# Nanobody substitutions against an Actinomycetes response regulator transcription factor

Target sequence: MHVQSEAVSRPALVVGDLTLDQRTREVRRAGVEIKLSPTEFELLRLLMHHPGRVLSKARILNRVWAYDFGGQGNVVELYISYLRRKVDARRQPMIHTVRGVGYTIRPAG

Starting nanobody, numbered sequentially along the chain: QLQLVESGGGLVQAGGSMRLSCAASRNVANDLLGWHRQAPGKQRELVASILDTSTIYADSVKGRFTISRDNTKNTVYLQMNSLKVEDTAVYYCAALDPEERKAYWGQGTQVTVSS

Folding the sequences together gives this model.
Amino acid sequence: MHVQSEAVSRPALVVGDLTLDQRTREVRRAGVEIKLSPTEFELLRLLMHHPGRVLSKARILNRVWAYDFGGQGNVVELYISYLRRKVDARRQPMIHTVRGVGYTIRPAG
Amino acid sequence: QLQLVESGGGLVQAGGSMRLSCAASRNVANDLLGWHRQAPGKQRELVASILDTSTIYADSVKGRFTISRDNTKNTVYLQMNSLKVEDTAVYYCAALDPEERKAYWGQGTQVTVSS
């Protein structure tokens, strides 16, 4: 996977009030630290590299888990659910399902 | 590390039944578990998978095969009914630990369906 279309890998990704520091692995929503598992972090990082873009379950599975386990997206659904509980908890949602297509992240509002 | 050991394969006549077992070396309650098979000269294909209570089956086995698990024994099963000659293959147990993001495979068990 290419690290961003930009010439260099950015140390921090920003979508709305959500920040992800790729070097320190710190994640904050509205300044408040969110603790993610290693796999939750990688899933969030993937979404934040493509803000507003809808990524399919198949693409997410391939990019985050780097394997073909029969093309089944069940694990993607599970981890999106985990992210929502941490990133969107008690705040306006940023992580959205696009039925039949996949998932996206965008600023709240 | 995760080790998977399949058992229960062998020779069976068409129309018969067989149950495969796969013992895992650690708790796999949160893993994506599955059975794959590979017939001679063909690509490995998914037969069935289970994550929590959600199951998925290949079209060729729907209604004939059932995946299940016993979390107290760290074991996943494949019940195969109404077996056909085309079900002949090496059957592999597989598990994905979503936090390690790595798939583990057993060494396989031969299932041979004779007419």

All structures here, and each substitution's effect on binding, are computed rather than measured.

## CDR3 and the surrounding face

Q: The binder's Glu99, in CDR3, hydrogen-bonds to target Ser37, Thr39 and Tyr79. Rate Glu99Asn: helps, hurts, or neutral?

A: It is predicted to hurt. No reliable bound arrangement emerges. Shorter, uncharged asparagine probably cannot sustain that network of hydroxyl groups.

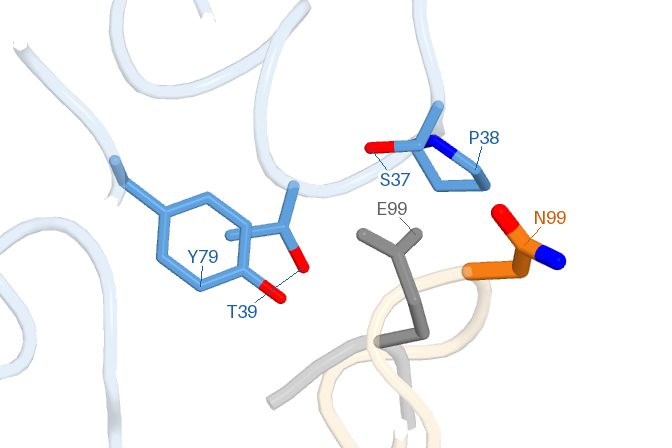
Glu99Asn, with the old side chain gray, the new one orange, and target Ser37, Thr39 and Tyr79 blue. These views use one predicted model apiece and draw its polar contacts as dashes; a bond that most other predictions lack is treated as absent in the text.

Q: At the same hydrogen-bonding position, does Glu99Thr improve binding, or is it a liability?

A: It's a predicted liability. The docking is again uncertain, suggesting that glutamate's reach, charge or both matter.

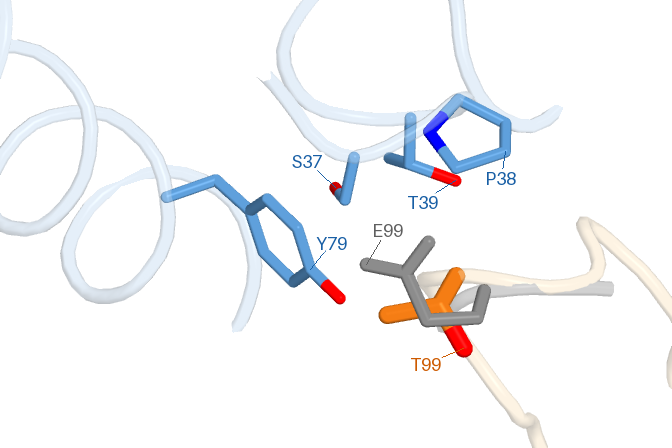
Glu99Thr, overlaid on the earlier pose, with target Ser37, Thr39 and Tyr79.

Q: Ile56 in CDR2 rests against target Gln72, and Pro98 in CDR3 against target Val75 and Tyr79. Does Ile56Gln + Pro98Tyr give the target a stronger partner than the current lead, still the starting design?

A: No, a weaker one in the prediction, with no dependable placement. Tyrosine may be too bulky here, but either substitution could be responsible.

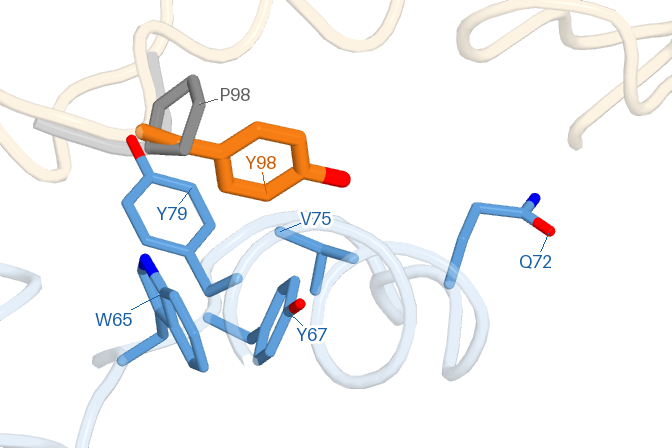
Pro98Tyr with target Trp65, Val75 and Tyr79.

Q: Gly34 in CDR1 only grazes target Phe69. Does Gly34Phe help, hurt, or change nothing?

A: It hurts predicted binding, and the complex is poorly defined. The space around this glycine may not admit a ring.

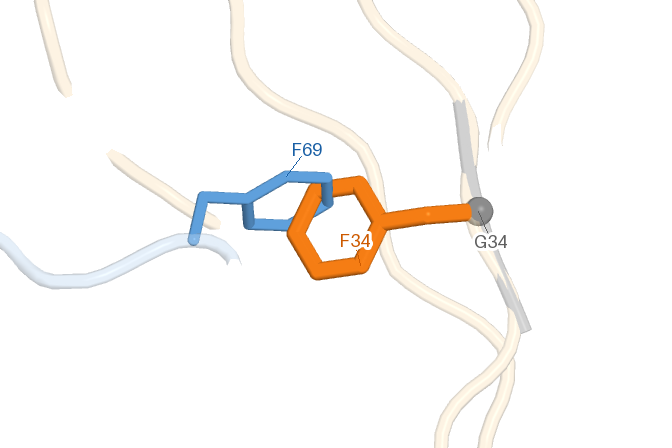
Gly34Phe, overlaid on the earlier pose, with target Phe69.

Q: Besides touching target Val75 and Tyr79, the binder's Pro98 hydrogen-bonds through its backbone to target Thr39 and Trp65. Is Pro98Leu an improvement or a liability?

A: It greatly improves predicted binding and becomes the current lead. Leu98 keeps the same partners, while binder Ser49 gains a hydrogen bond to the backbone of target Phe69. Leucine plausibly fills this hydrophobic patch more fully.

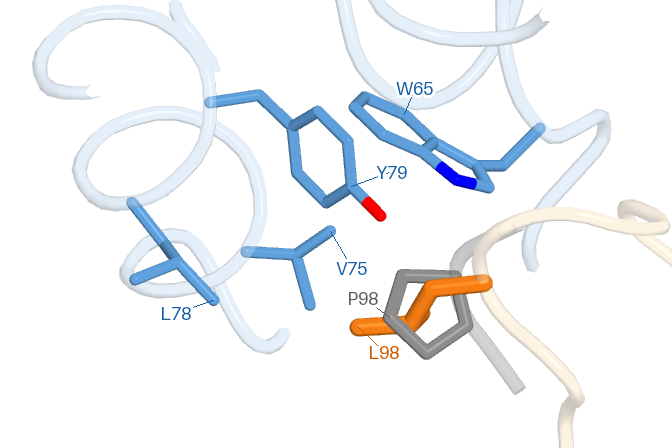
Pro98Leu with target Trp65, Val75, Leu78 and Tyr79.

## CDR2 and the target's Gln72 region

Q: Leu51 in CDR2 lies against target Asn74 and Val75. Does Leu51Thr make a stronger partner than the current lead?

A: No, a far weaker one is predicted. Thr51 only skims target Asn74 and Leu78, and other binder contacts with target Tyr67 and Phe69 disappear. Threonine is probably too short and polar to replace leucine's packing.

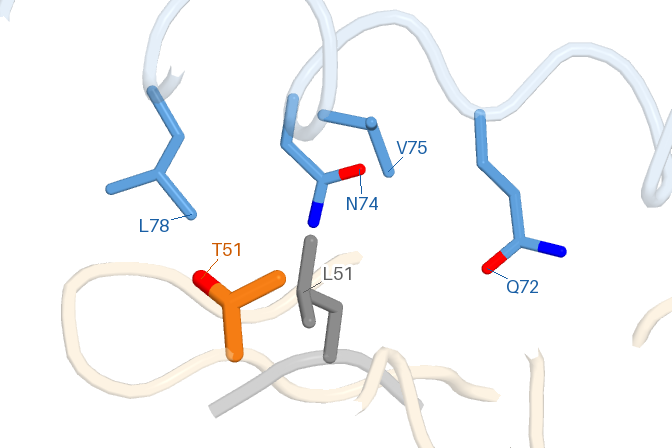
Leu51Thr with target Asn74, Val75 and Leu78.

Q: Ser49 in CDR2 hydrogen-bonds to target Gln72 and the backbone of target Phe69. Rate Ser49Lys: helps, hurts, or neutral?

A: It hurts badly in the prediction, which finds no convincing complex. A long, charged side chain probably cannot fit where serine sits.

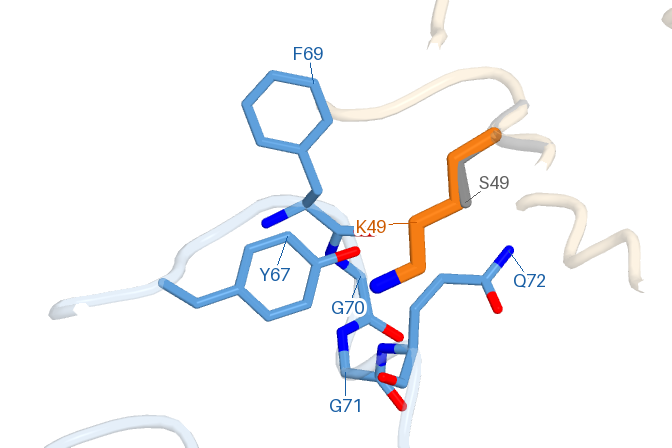
Ser49Lys, overlaid on the earlier pose, with target Phe69, Gly71 and Gln72.

Q: The binder's Ile56 touches target Gln72. Does Ile56Leu improve binding, or is it a liability?

A: It's a predicted liability. Leu56 still touches Gln72, but binder Ser49 loses its bond to the target's Phe69 backbone. The altered branching may shift the local fit.

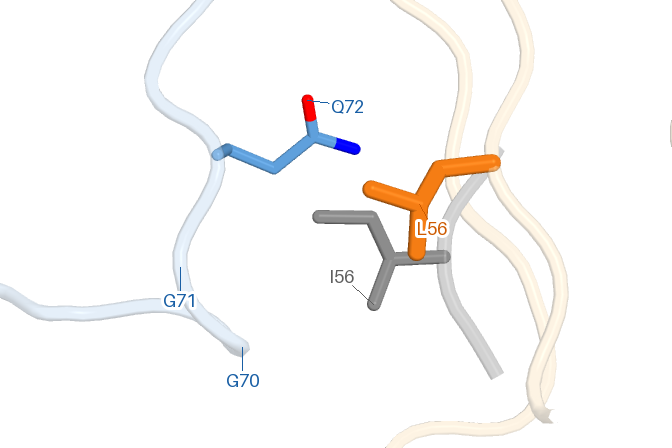
Ile56Leu with target Gly70, Gly71 and Gln72.

## CDR3 and the target helices

Q: Arg101 in CDR3 lies along target Thr39, Val64 and Trp65, hydrogen-bonding to Thr39 and the Val64 backbone. Does Arg101Lys give the target a stronger partner?

A: No, a much weaker one, as modelled. Lysine keeps the packing and the backbone bond but loses the bond to Thr39. Positive charge alone seems insufficient without arginine's broad, hydrogen-bonding guanidinium group.

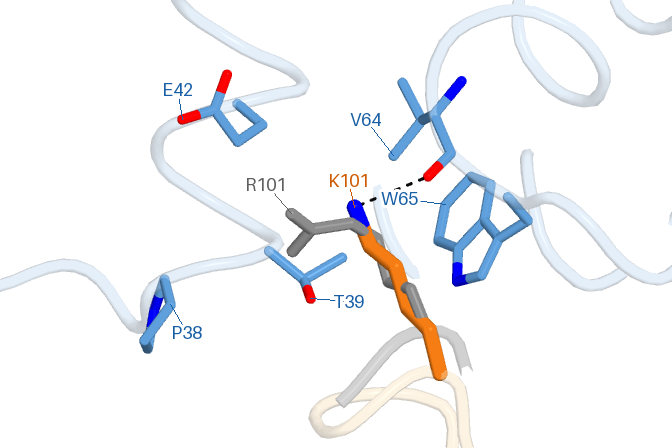
Arg101Lys with target Thr39, Val64 and Trp65.

Q: The binder's Leu98 sits against target Val75 and Tyr79. Rate Leu98Val: helps, hurts, or neutral?

A: It sharply hurts predicted binding. Valine retains the same partners and backbone bonds, so the contacts do not explain the drop. Its shorter side chain may leave space unfilled.

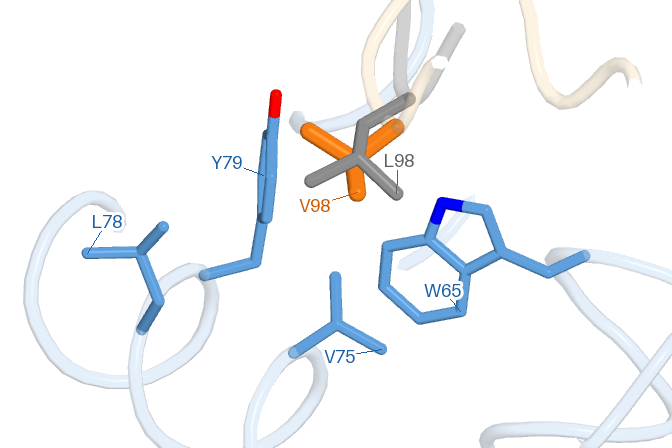
Leu98Val with target Trp65, Val75 and Tyr79.

Q: Binder Gly34 brushes target Phe69, while binder Arg101 bridges target Thr39 and Val64. Is Gly34Leu + Arg101Trp an improvement or a liability?

A: It's a major predicted liability, leaving the docking unresolved. Crowding at position 34 and the loss of arginine's hydrogen bonds are both plausible causes.

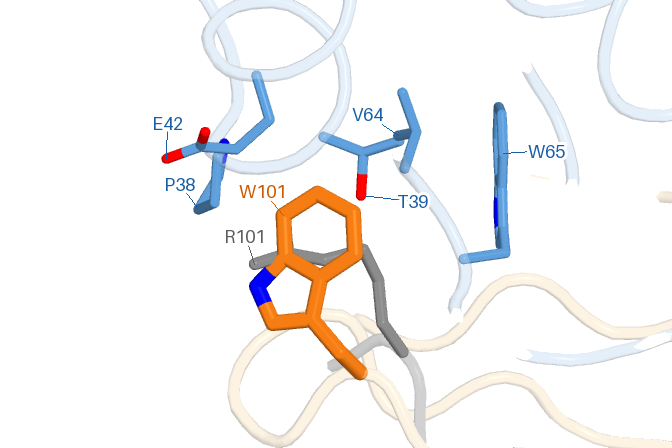
Arg101Trp with target Thr39, Val64 and Trp65.

## Across the target loop and helices

Q: Binder Ile56 contacts target Gln72, and Ala103 in CDR3 contacts target Phe69. Does Ile56Tyr + Ala103Thr make a stronger partner?

A: Yes, a stronger one is predicted, and both substitutions join Pro98Leu in the current lead. Tyr56 lies on target Gly71, while Thr103 makes no lasting contact. Target Phe69 gains binder Trp105 as a neighbor but loses its packing with binder Leu32 and Ala94 and its bond to Ser49. A flat ring may suit the exposed glycine backbone, though neither substitution can take sole credit.

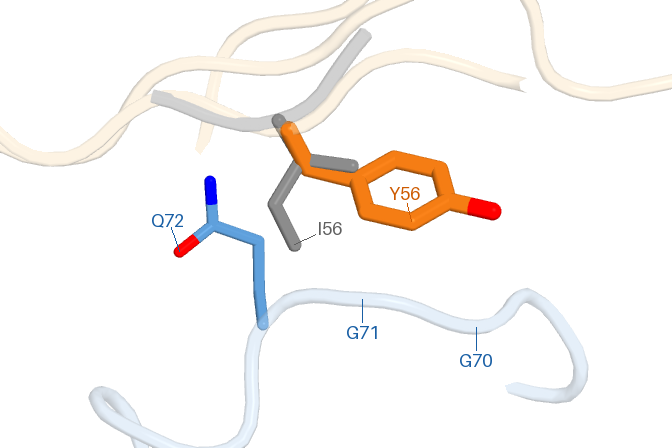
Ile56Tyr with target Gly70, Gly71 and Gln72.

Q: Ser54 in CDR2 hydrogen-bonds to target Gln72 and Asn74, and binder Leu98 meets target Val75 and Tyr79. Rate Ser54Met + Leu98Ile: helps, hurts, or neutral?

A: It is predicted to hurt greatly. Met54 touches Asn74 without serine's bonds. Ile98 keeps its partners and adds packing with target Trp65, but contacts elsewhere vanish, including binder Glu99's bond to target Ser37. Lost polar contacts may contribute, as may isoleucine's valine-like branching near the backbone.

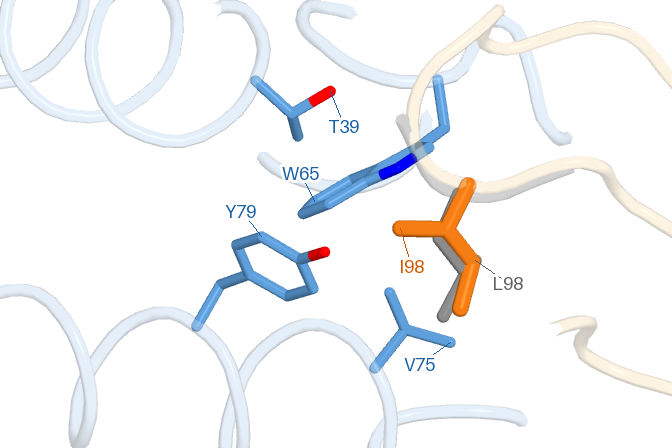
Leu98Ile with target Thr39, Trp65, Val75 and Tyr79.

Q: Binder Ser49 now hydrogen-bonds only to target Gln72. In this setting, does Ser49Lys improve binding, or is it a liability?

A: It's again a severe predicted liability, with no trustworthy placement. Lack of room therefore seems a likelier cause than losing the earlier bond to target Phe69.

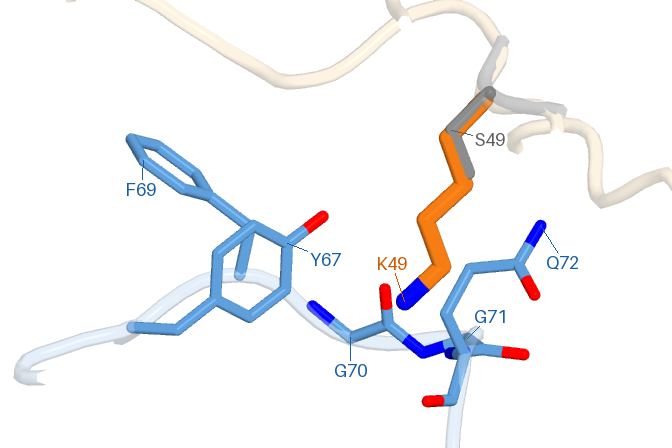
Ser49Lys, overlaid on the earlier pose, with target Tyr67, Phe69 and Gln72.

Q: Ile50 in CDR2 hardly reaches target Gln72, while binder Arg101 bonds to target Thr39 and lies along Val64 and Trp65. Does Ile50Tyr + Arg101Tyr give the target a stronger partner?

A: No, the computed partner is far weaker, and its position is uncertain. Tyrosine may disturb CDR2, replace arginine poorly, or both.

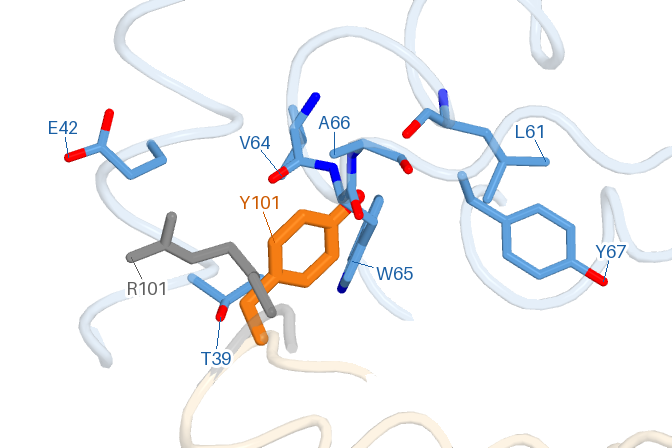
Arg101Tyr, overlaid on the earlier pose, with target Thr39, Val64 and Trp65.

Q: Binder Ser49 and Arg101 hydrogen-bond to target Gln72 and Thr39, respectively. Does Ser49Tyr + Arg101Leu help, hurt, or change nothing?

A: It hurts predicted binding severely, and no clear complex emerges. Added bulk at position 49 or lost polarity at 101 could explain this.

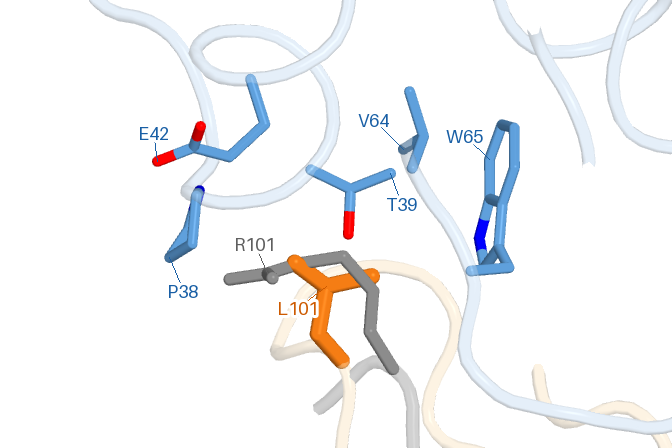
Arg101Leu with target Thr39, Val64 and Trp65.

## CDR1 and CDR2 at the target loop

Q: Leu32 in CDR1 now rests on target Tyr67 and Gln72. Does Leu32Ser improve binding, or is it a liability?

A: It improves predicted binding and enters the current lead. Ser32 hydrogen-bonds to Gln72. In the binder's framework, His36 gains packing and a hydrogen bond with target Tyr67, and Arg44 meets target Phe69, while binder Leu96 and Leu46 release those respective residues. A small polar side chain may let the target loop settle more favorably.

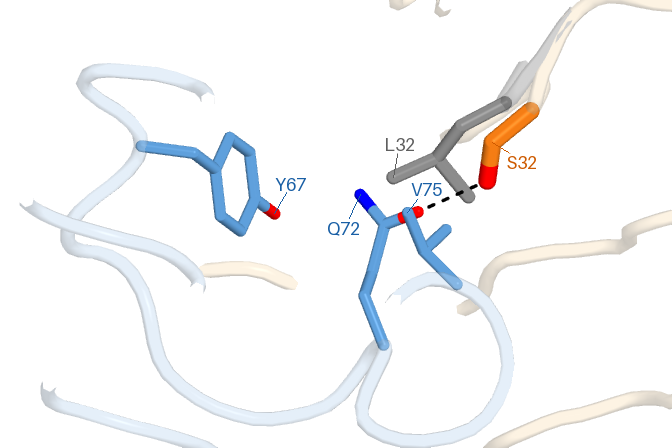
Leu32Ser with target Tyr67, Gln72 and Val75.

Q: Binder Ser49 now sits against target Gln72, and binder Tyr56 against target Gly71. Does Ser49Gly + Tyr56Phe make a stronger partner than the current lead?

A: No, a far weaker one is predicted. Phe56 still covers Gly71, but Gly49 scarcely meets Gln72. Binder His36 loses its packing with target Tyr67, and binder Ser54 its bond to target Asn74. Removing serine's side chain may loosen the fit, though the missing tyrosine hydroxyl could also matter.

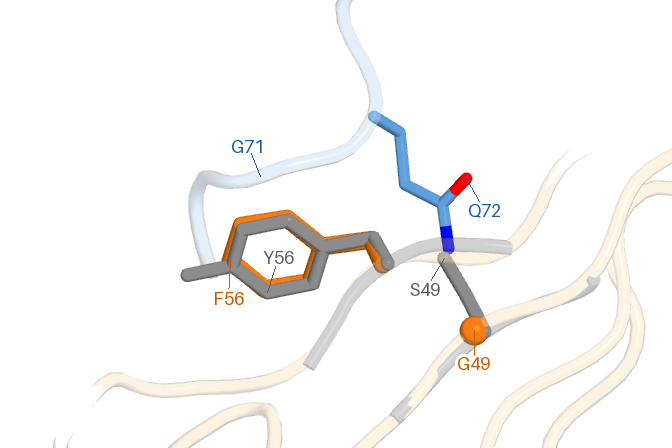
Ser49Gly + Tyr56Phe with target Gly71 and Gln72.

## The whole interface

The best design overall carries Leu32Ser + Ile56Tyr + Pro98Leu + Ala103Thr. It is predicted to bind far better than the start, with a confidently modelled interface.

Final nanobody: QLQLVESGGGLVQAGGSMRLSCAASRNVANDSLGWHRQAPGKQRELVASILDTSTYYADSVKGRFTISRDNTKNTVYLQMNSLKVEDTAVYYCAALDLEERKTYWGQGTQVTVSS

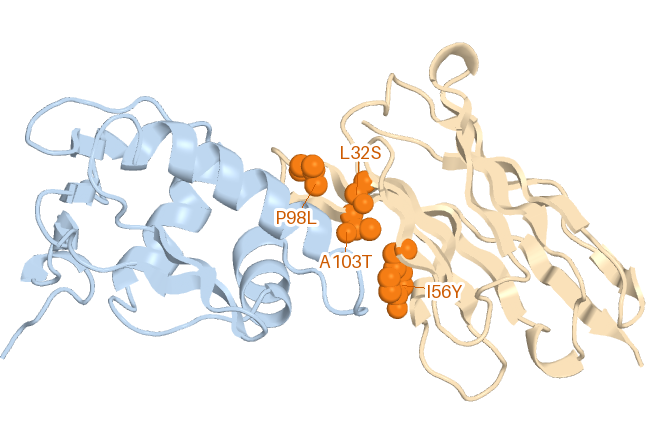
The final complex, with the target pale blue, the binder pale orange and the substituted side chains as orange spheres.

Against the target's helices, the predictions favor a CDR3 with Leu98 on the target's hydrophobic Val75 and Tyr79, Glu99 bonding to target Ser37, Thr39 and Tyr79, and Arg101 spanning target Thr39, Val64 and Trp65. They also favor leucine at binder position 51, against target Asn74 and Val75.

Along the target's loop, they favor small, polar serines at binder positions 32 and 49 beside target Gln72, with framework His36, Arg44 and Trp105 around target Phe69. Binder Tyr56 on target Gly71 and binder Ser54 at target Asn74 also appear favorable, though that evidence comes from paired substitutions.

The predictions disfavor shorter side chains at binder positions 51 and 99, and bulky ones at 34 and 49. They also disfavor the seemingly conservative Ile56Leu, Leu98Val and Arg101Lys, which suggests that this target needs a matching shape as well as matching chemistry.